# Mutating a minibinder against a nucleotidyltransferase

The binder covered a mostly helical surface of a nucleotidyltransferase, where exposed isoleucines lay among charged and polar side chains. All structures and binding outcomes described here were computed rather than measured.

Target sequence: MPEKSPVLYLEDILDSIEKIQKYLGDSSFDEFLENEMLIDAVIRNLEVIGEAAGHIAPEIRVKYPEIEWKKIVGLRNILIHDYSGIDLDIVWDVIKYRLNPLETNVRQVLKEEKSHEG

Starting minibinder, 88 residues: MSEERRRQISEAAEDILERLLDAFEEVARERGNYDYSEEAVDQFQRGFFSGLSKAELEALVEADQEQWEAFDDRIRREAEEFLAELEQ

Predicted starting complex, target first:
Amino acid sequence: MPEKSPVLYLEDILDSIEKIQKYLGDSSFDEFLENEMLIDAVIRNLEVIGEAAGHIAPEIRVKYPEIEWKKIVGLRNILIHDYSGIDLDIVWDVIKYRLNPLETNVRQVLKEEKSHEG
Amino acid sequence: MSEERRRQISEAAEDILERLLDAFEEVARERGNYDYSEEAVDQFQRGFFSGLSKAELEALVEADQEQWEAFDDRIRREAEEFLAELEQ
Repeated sequence: MPEKSPVLYLEDILDSIEKIQKYLGDSSFDEFLENEMLIDAVIRNLEVIGEAAGHIAPEIRVKYPEIEWKKIVGLRNILIHDYSGIDLDIVWDVIKYRLNPLETNVRQVLKEEKSHEG
Repeated sequence: MSEERRRQISEAAEDILERLLDAFEEVARERGNYDYSEEAVDQFQRGFFSGLSKAELEALVEADQEQWEAFDDRIRREAEEFLAELEQ
């Protein structure tokens, strides 16, 4: 695969979403708050998602406006490695409400990009 | 805290992120700086969020237009300071 292929970065995004979902399992918010290792693993994977999205060329990003690229790339800048309540409220909202729609959209983009590459 | 309130806080944080980007780009353009890196934007945004308290973010959930205008003024001042230091 090409070194800077958008396919690799899109796969990194999906892999990180799947890791978050696997690590979180059926945890409640209260269980999440009490598990520092889980918190760290989730935050790290959210940062990977933002970093991978940032490496996708702007020319590719404009083809898929259904993905809010600036918000996803900026996610890493909202997430501060601090267990104060505000960061964890934001993290929980992201993992509960934002990841599944993102996964759906990224899977579709990946399918389209792979079909173009033949 | 309710799920709706968490969502409102998350949406306010996303709004701030966009306002920070817009202010950075506007100030950079006014300063004639067209070669700043994505890393510089990231550092600016991250620094701003590290200085933002929970109380301040929660107040913005309920903010009216005048309060947001005052907050935008703060954002702009911080962008000006950041870009001035970056250019040193």

Each round mutated the running best, initially this starting design. All mutations were in the binder.

## Round 1: arginine 7 to glutamate, glutamine 45 to phenylalanine

This pair was predicted to diminish binding greatly. Arg7, in the binder's first helix, had rested against target Asp93, while Gln45, in the second, had hydrogen-bonded to target Asn77. The variant could not be placed reliably on the target, and neither mutation could be singled out.

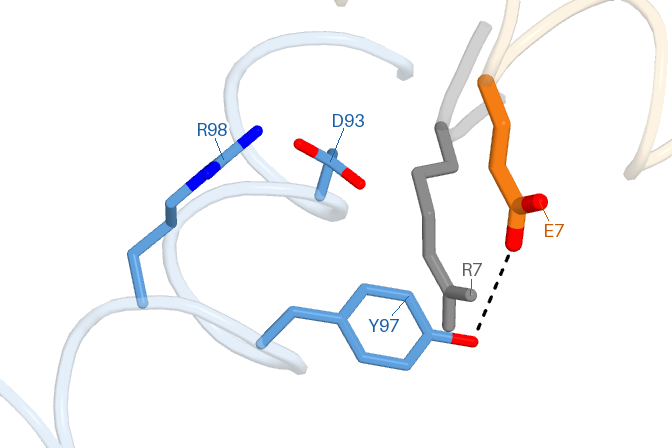
Arginine 7 to glutamate, with the old side chain gray, the new one orange, and target Asp93, Tyr97 and Arg98 blue. In every panel, a dashed line is a polar contact in that particular model; the description keeps to bonds found in a majority of the models.

## Round 2: leucine 21 to phenylalanine

Phenylalanine left predicted binding about the same and was not kept. Leu21, in the first helix, had touched target Lys70, whereas the ring found no lasting partner. The leucine contact therefore seemed to contribute little.

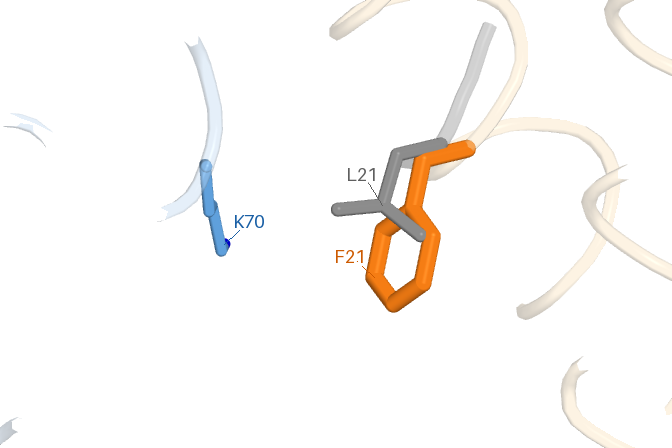
Leucine 21 to phenylalanine, shown with target Lys70.

## Round 3: glutamate 38 to glutamine

The glutamine variant outperformed the starting design in silico and became the running best. This second-helix residue went from grazing target Gly54 and Arg61 to grazing Val73 and Arg76. Such marginal contacts did not explain the gain.

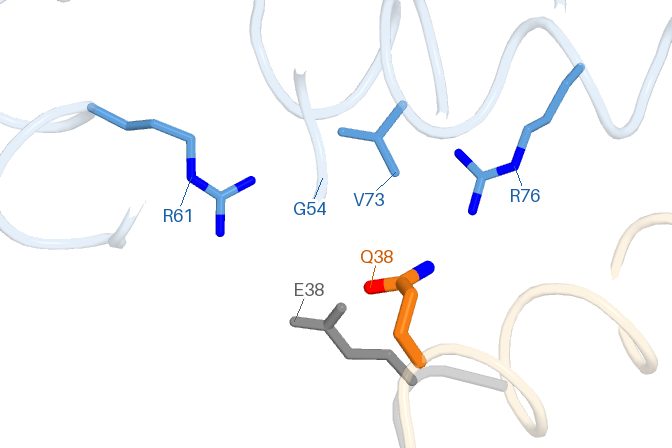
Glutamate 38 to glutamine, with target Gly54, Arg61, Val73 and Arg76.

## Round 4: leucine 17 to alanine, aspartate 42 to glutamate

Computed binding went down sharply with these mutations. In the first helix, Leu17 had covered target Gly74 and Ile78. In the second, Asp42 had formed a salt bridge with target Arg76 and a hydrogen bond with Asn77. No dependable bound arrangement emerged, so either the smaller hydrophobic group or the longer acid could have been responsible.

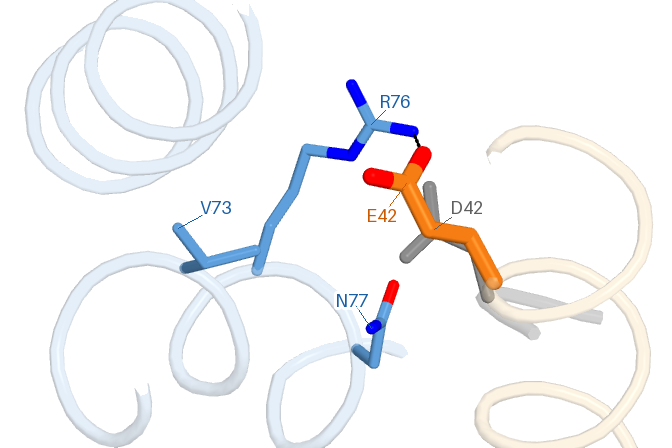
Aspartate 42 to glutamate, with target Val73, Arg76 and Asn77.

## Round 5: alanine 12 to valine, glutamate 14 to leucine

Together, these first-helix mutations were predicted to boost binding greatly, and both were carried forward. Position 12 had no persistent target contact before or after. Glu14 had formed salt bridges with target Lys71 and Arg98 but sat near the like-charged Glu68. Leu14 lay against the same lysine and arginine, while binder Glu18 and Asp22 gained contacts with target Lys70. Leucine may have relieved repulsion while fitting the hydrocarbon stems of those basic side chains, although its effect was not separated from valine's.

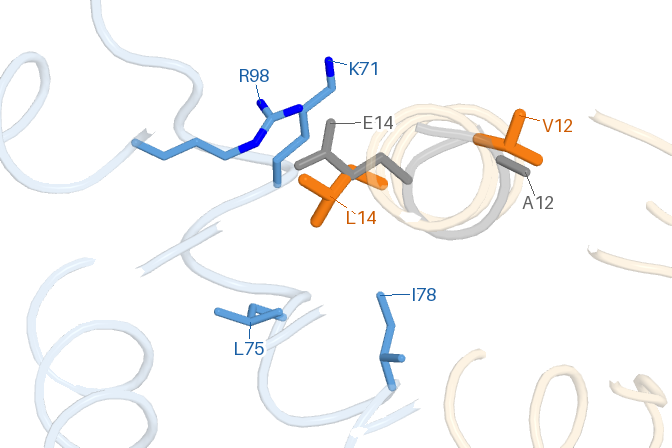
Glutamate 14 to leucine and alanine 12 to valine, with target Lys71, Leu75, Ile78 and Arg98.

## Round 6: arginine 6 to histidine

Predicted binding was weaker with histidine, which was discarded. Arg6, early in the first helix, had lain against target Phe29, Asp89 and Trp92, forming a salt bridge with the aspartate. His6 hydrogen-bonded to Asp89 but lost both aromatic neighbours, probably because it lacked the reach.

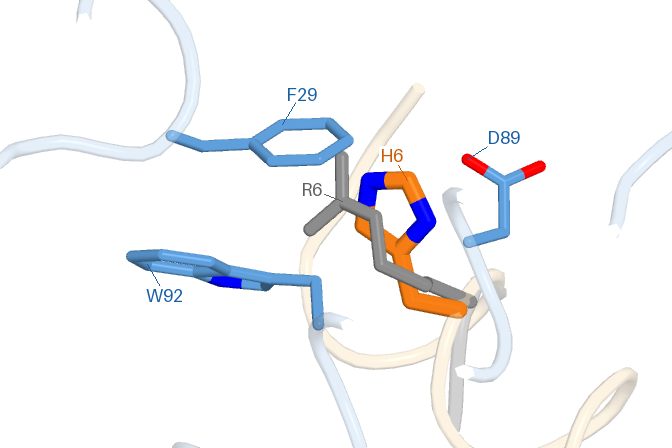
Arginine 6 to histidine, with target Phe29, Asp89 and Trp92.

## Round 7: leucine 21 to aspartate

Aspartate was predicted to stabilize the complex and entered the running best. It preserved the contact with target Lys70 and added a salt bridge. Binder Glu25 also paired with Lys70, and binder Glu18 reached target Lys71. A cluster of acids apparently suited this basic patch.

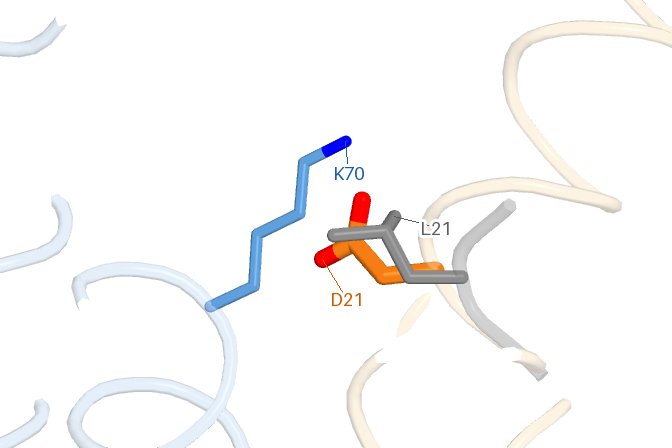
Leucine 21 to aspartate, shown with target Lys70.

## Round 8: arginine 7 to glutamate, aspartate 21 to leucine

This double mutant underperformed the running best in silico. Arg7 had formed a salt bridge with target Asp93 and leaned on Tyr97, whereas Glu7 only brushed Asp93 and Arg98. Leu21 still touched target Lys70, but the salt bridges from binder positions 21 and 25 disappeared. Undoing the previous gain plausibly contributed to the decline.

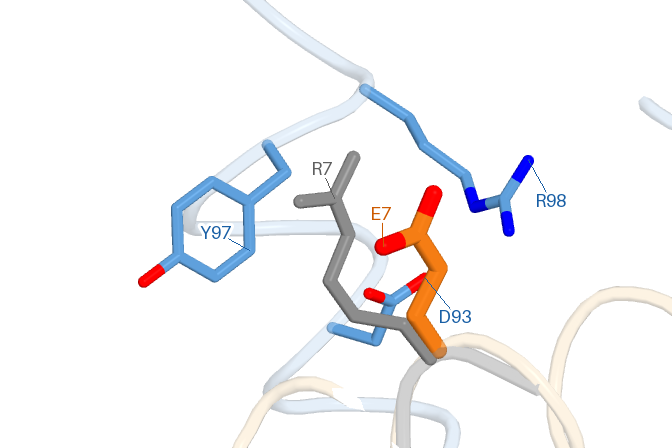
Arginine 7 to glutamate, with target Asp93, Tyr97 and Arg98.

## Round 9: aspartate 42 to tyrosine

Tyrosine was predicted to destabilize the complex severely. The binder's placement became uncertain, leaving no new contacts to interpret. A bulky, neutral ring presumably could not reproduce the small acid's bonds to target Arg76 and Asn77.

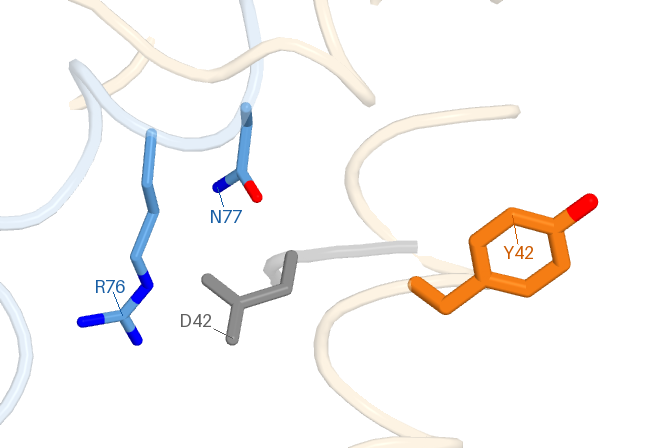
Aspartate 42 to tyrosine, overlaid on the earlier design's pose, with target Arg76 and Asn77.

## Round 10: arginine 7 to tyrosine

With tyrosine at position 7, predicted binding was far weaker. Arginine had engaged target Asp93 and Tyr97, but the variant yielded no trustworthy complex. The rigid ring may have fitted poorly where a flexible chain had been.

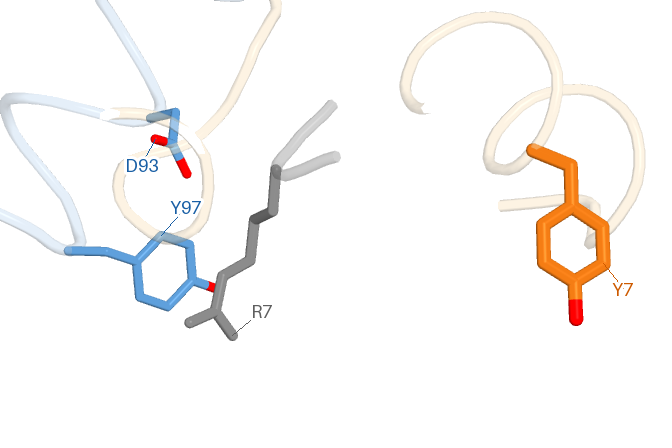
Arginine 7 to tyrosine, overlaid on the earlier design's pose, with target Asp93 and Tyr97.

## Round 11: aspartate 21 to glutamine, aspartate 42 to leucine

Replacing both acids sent computed binding steeply down. Gln21 stayed against target Lys70, but neither it nor binder Glu25 formed a salt bridge there. Leu42 met target Val73 and made a backbone hydrogen bond with Asn77, without the bridge to Arg76. Lost charge pairing at either or both sites was the likely cause.

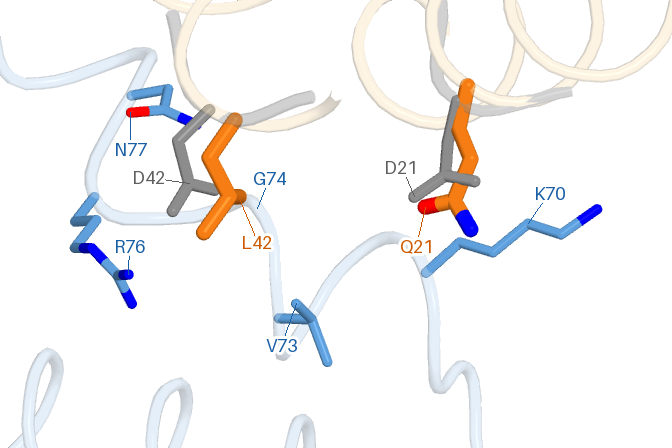
Aspartate 42 to leucine and aspartate 21 to glutamine, with target Lys70, Val73, Arg76 and Asn77.

## Round 12: aspartate 21 to leucine, glutamine 38 to glutamate

Restoring these two starting residues was predicted to diminish binding. Target Lys70 again lost its bridges to binder positions 21 and 25, and binder Glu18 lost contact with target Lys71. Glu38 merely skimmed target Gly54. The decline was consistent with reversing rounds 3 and 7.

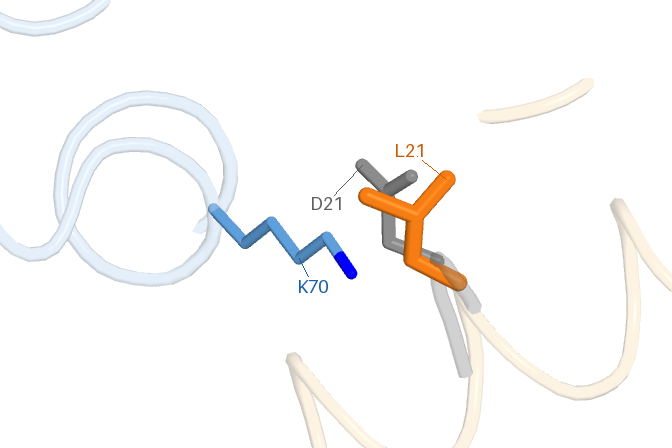
Aspartate 21 to leucine, shown with target Lys70.

## Round 13: arginine 6 to lysine, phenylalanine 49 to tryptophan

This pair roughly matched the running best in silico and was not adopted. Lys6 still reached target Phe29, Asp89 and Trp92, though without the salt bridge. Trp49, in the second helix, retained target Ile78 and added Ile90, while packing against target Tyr97 and Ile80 was reduced elsewhere. Set beside the histidine result, this suggested that reach mattered at position 6, although the two mutations could have offset each other.

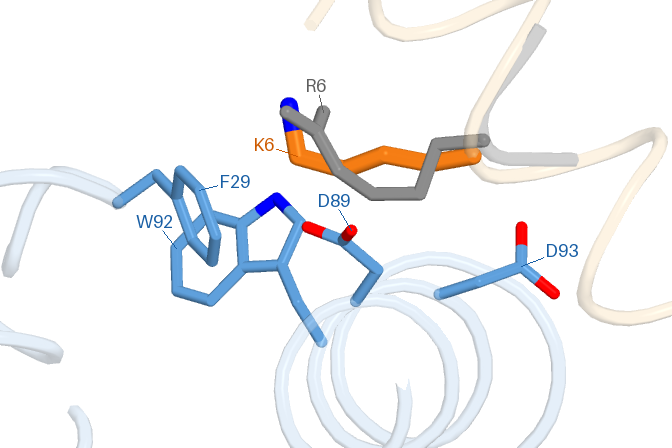
Arginine 6 to lysine, with target Phe29, Asp89, Trp92 and Asp93.

## Round 14: leucine 17 to alanine

Computed binding held steady with alanine, and leucine was retained. Ala17 still met target Gly74 and Ile78, while binder Ala13 and Leu14 gained contacts with target Ile78 and Leu75, respectively, perhaps compensating for the lost bulk. This pointed to aspartate 42 to glutamate as the harmful mutation in round 4, albeit on a different background.

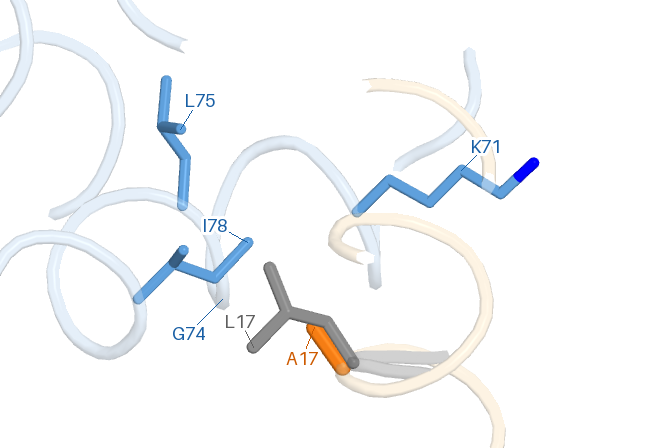
Leucine 17 to alanine, with target Lys71, Gly74, Leu75 and Ile78.

## Round 15: arginine 7 to glutamate

On its own, glutamate left predicted binding essentially unchanged, and arginine stayed. Glu7 gave up the bridge to target Asp93 and the contact with Tyr97, so both appeared dispensable. By inference, the losses in rounds 1 and 8 owed more to the mutations at positions 45 and 21, although round 1 used an earlier design.

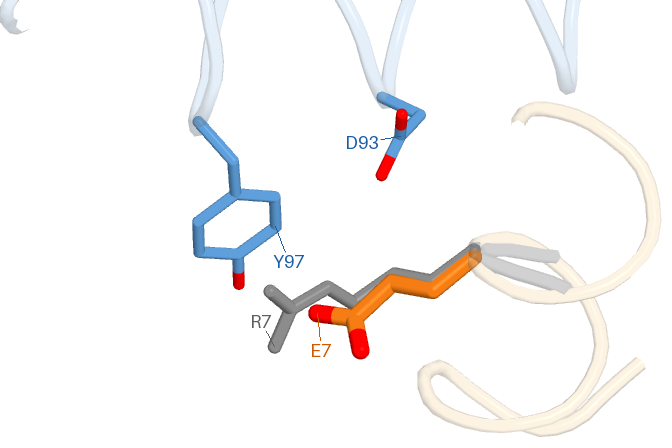
Arginine 7 to glutamate, with target Asp93 and Tyr97.

## Round 16: aspartate 15 to threonine, glutamate 58 to glutamine

These mutations made little difference to computed binding and were not kept. In the first helix, Thr15 lost aspartate's salt bridge to target Lys71, but binder Glu11 paired with target Lys71 and Arg98, possibly filling in. In the third helix, position 58 lost only a faint contact with target Ile86.

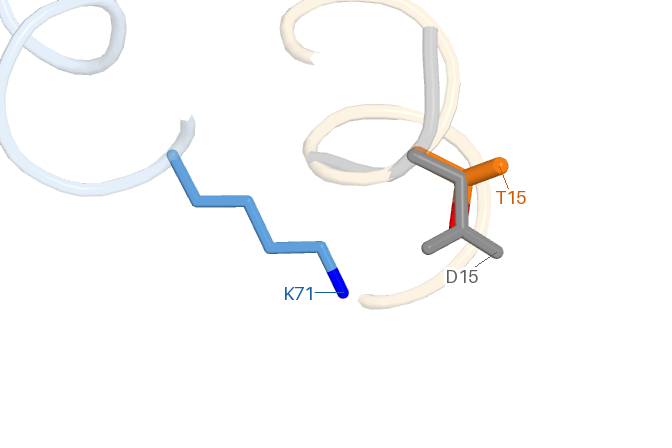
Aspartate 15 to threonine, shown with target Lys71.

## The final design and what the target favored

The best design came from round 7 and far outperformed the start in silico. It combined alanine 12 to valine, glutamate 14 to leucine, leucine 21 to aspartate, and glutamate 38 to glutamine.

Final sequence: MSEERRRQISEVALDILERLDDAFEEVARERGNYDYSQEAVDQFQRGFFSGLSKAELEALVEADQEQWEAFDDRIRREAEEFLAELEQ

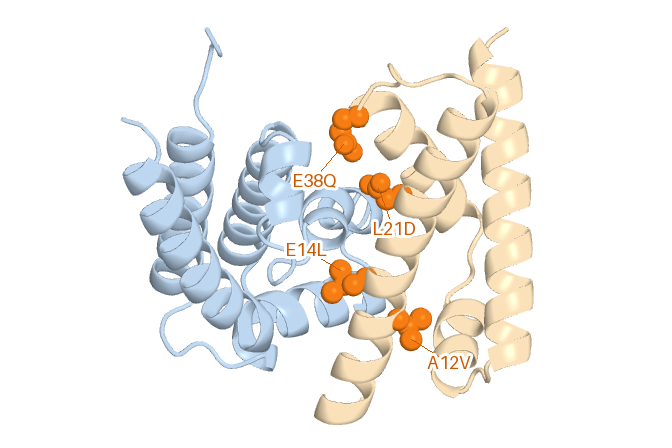
The final complex, with the target pale blue, the binder pale orange, and side chains that differ from the start as orange spheres.

The predictions favored a short acid at binder position 42, facing target Arg76 and Asn77, probably supported by the hydrogen bond from binder Gln45. Along the first helix, they favored a long basic residue at 6 to span target Phe29, Asp89 and Trp92, and an acid at 21 for target Lys70. Leucine at 14 with valine at 12 was preferred, as was glutamine at 38. Hydrophobic residues at 17 and 49 covered target Ile78, with some latitude in size.

The mutations to avoid, by these predictions, were histidine at 6, tyrosine at 7, removal of the acid at 21 and probably phenylalanine at 45. Every variant that replaced binder Asp42, even with glutamate, had far weaker predicted binding.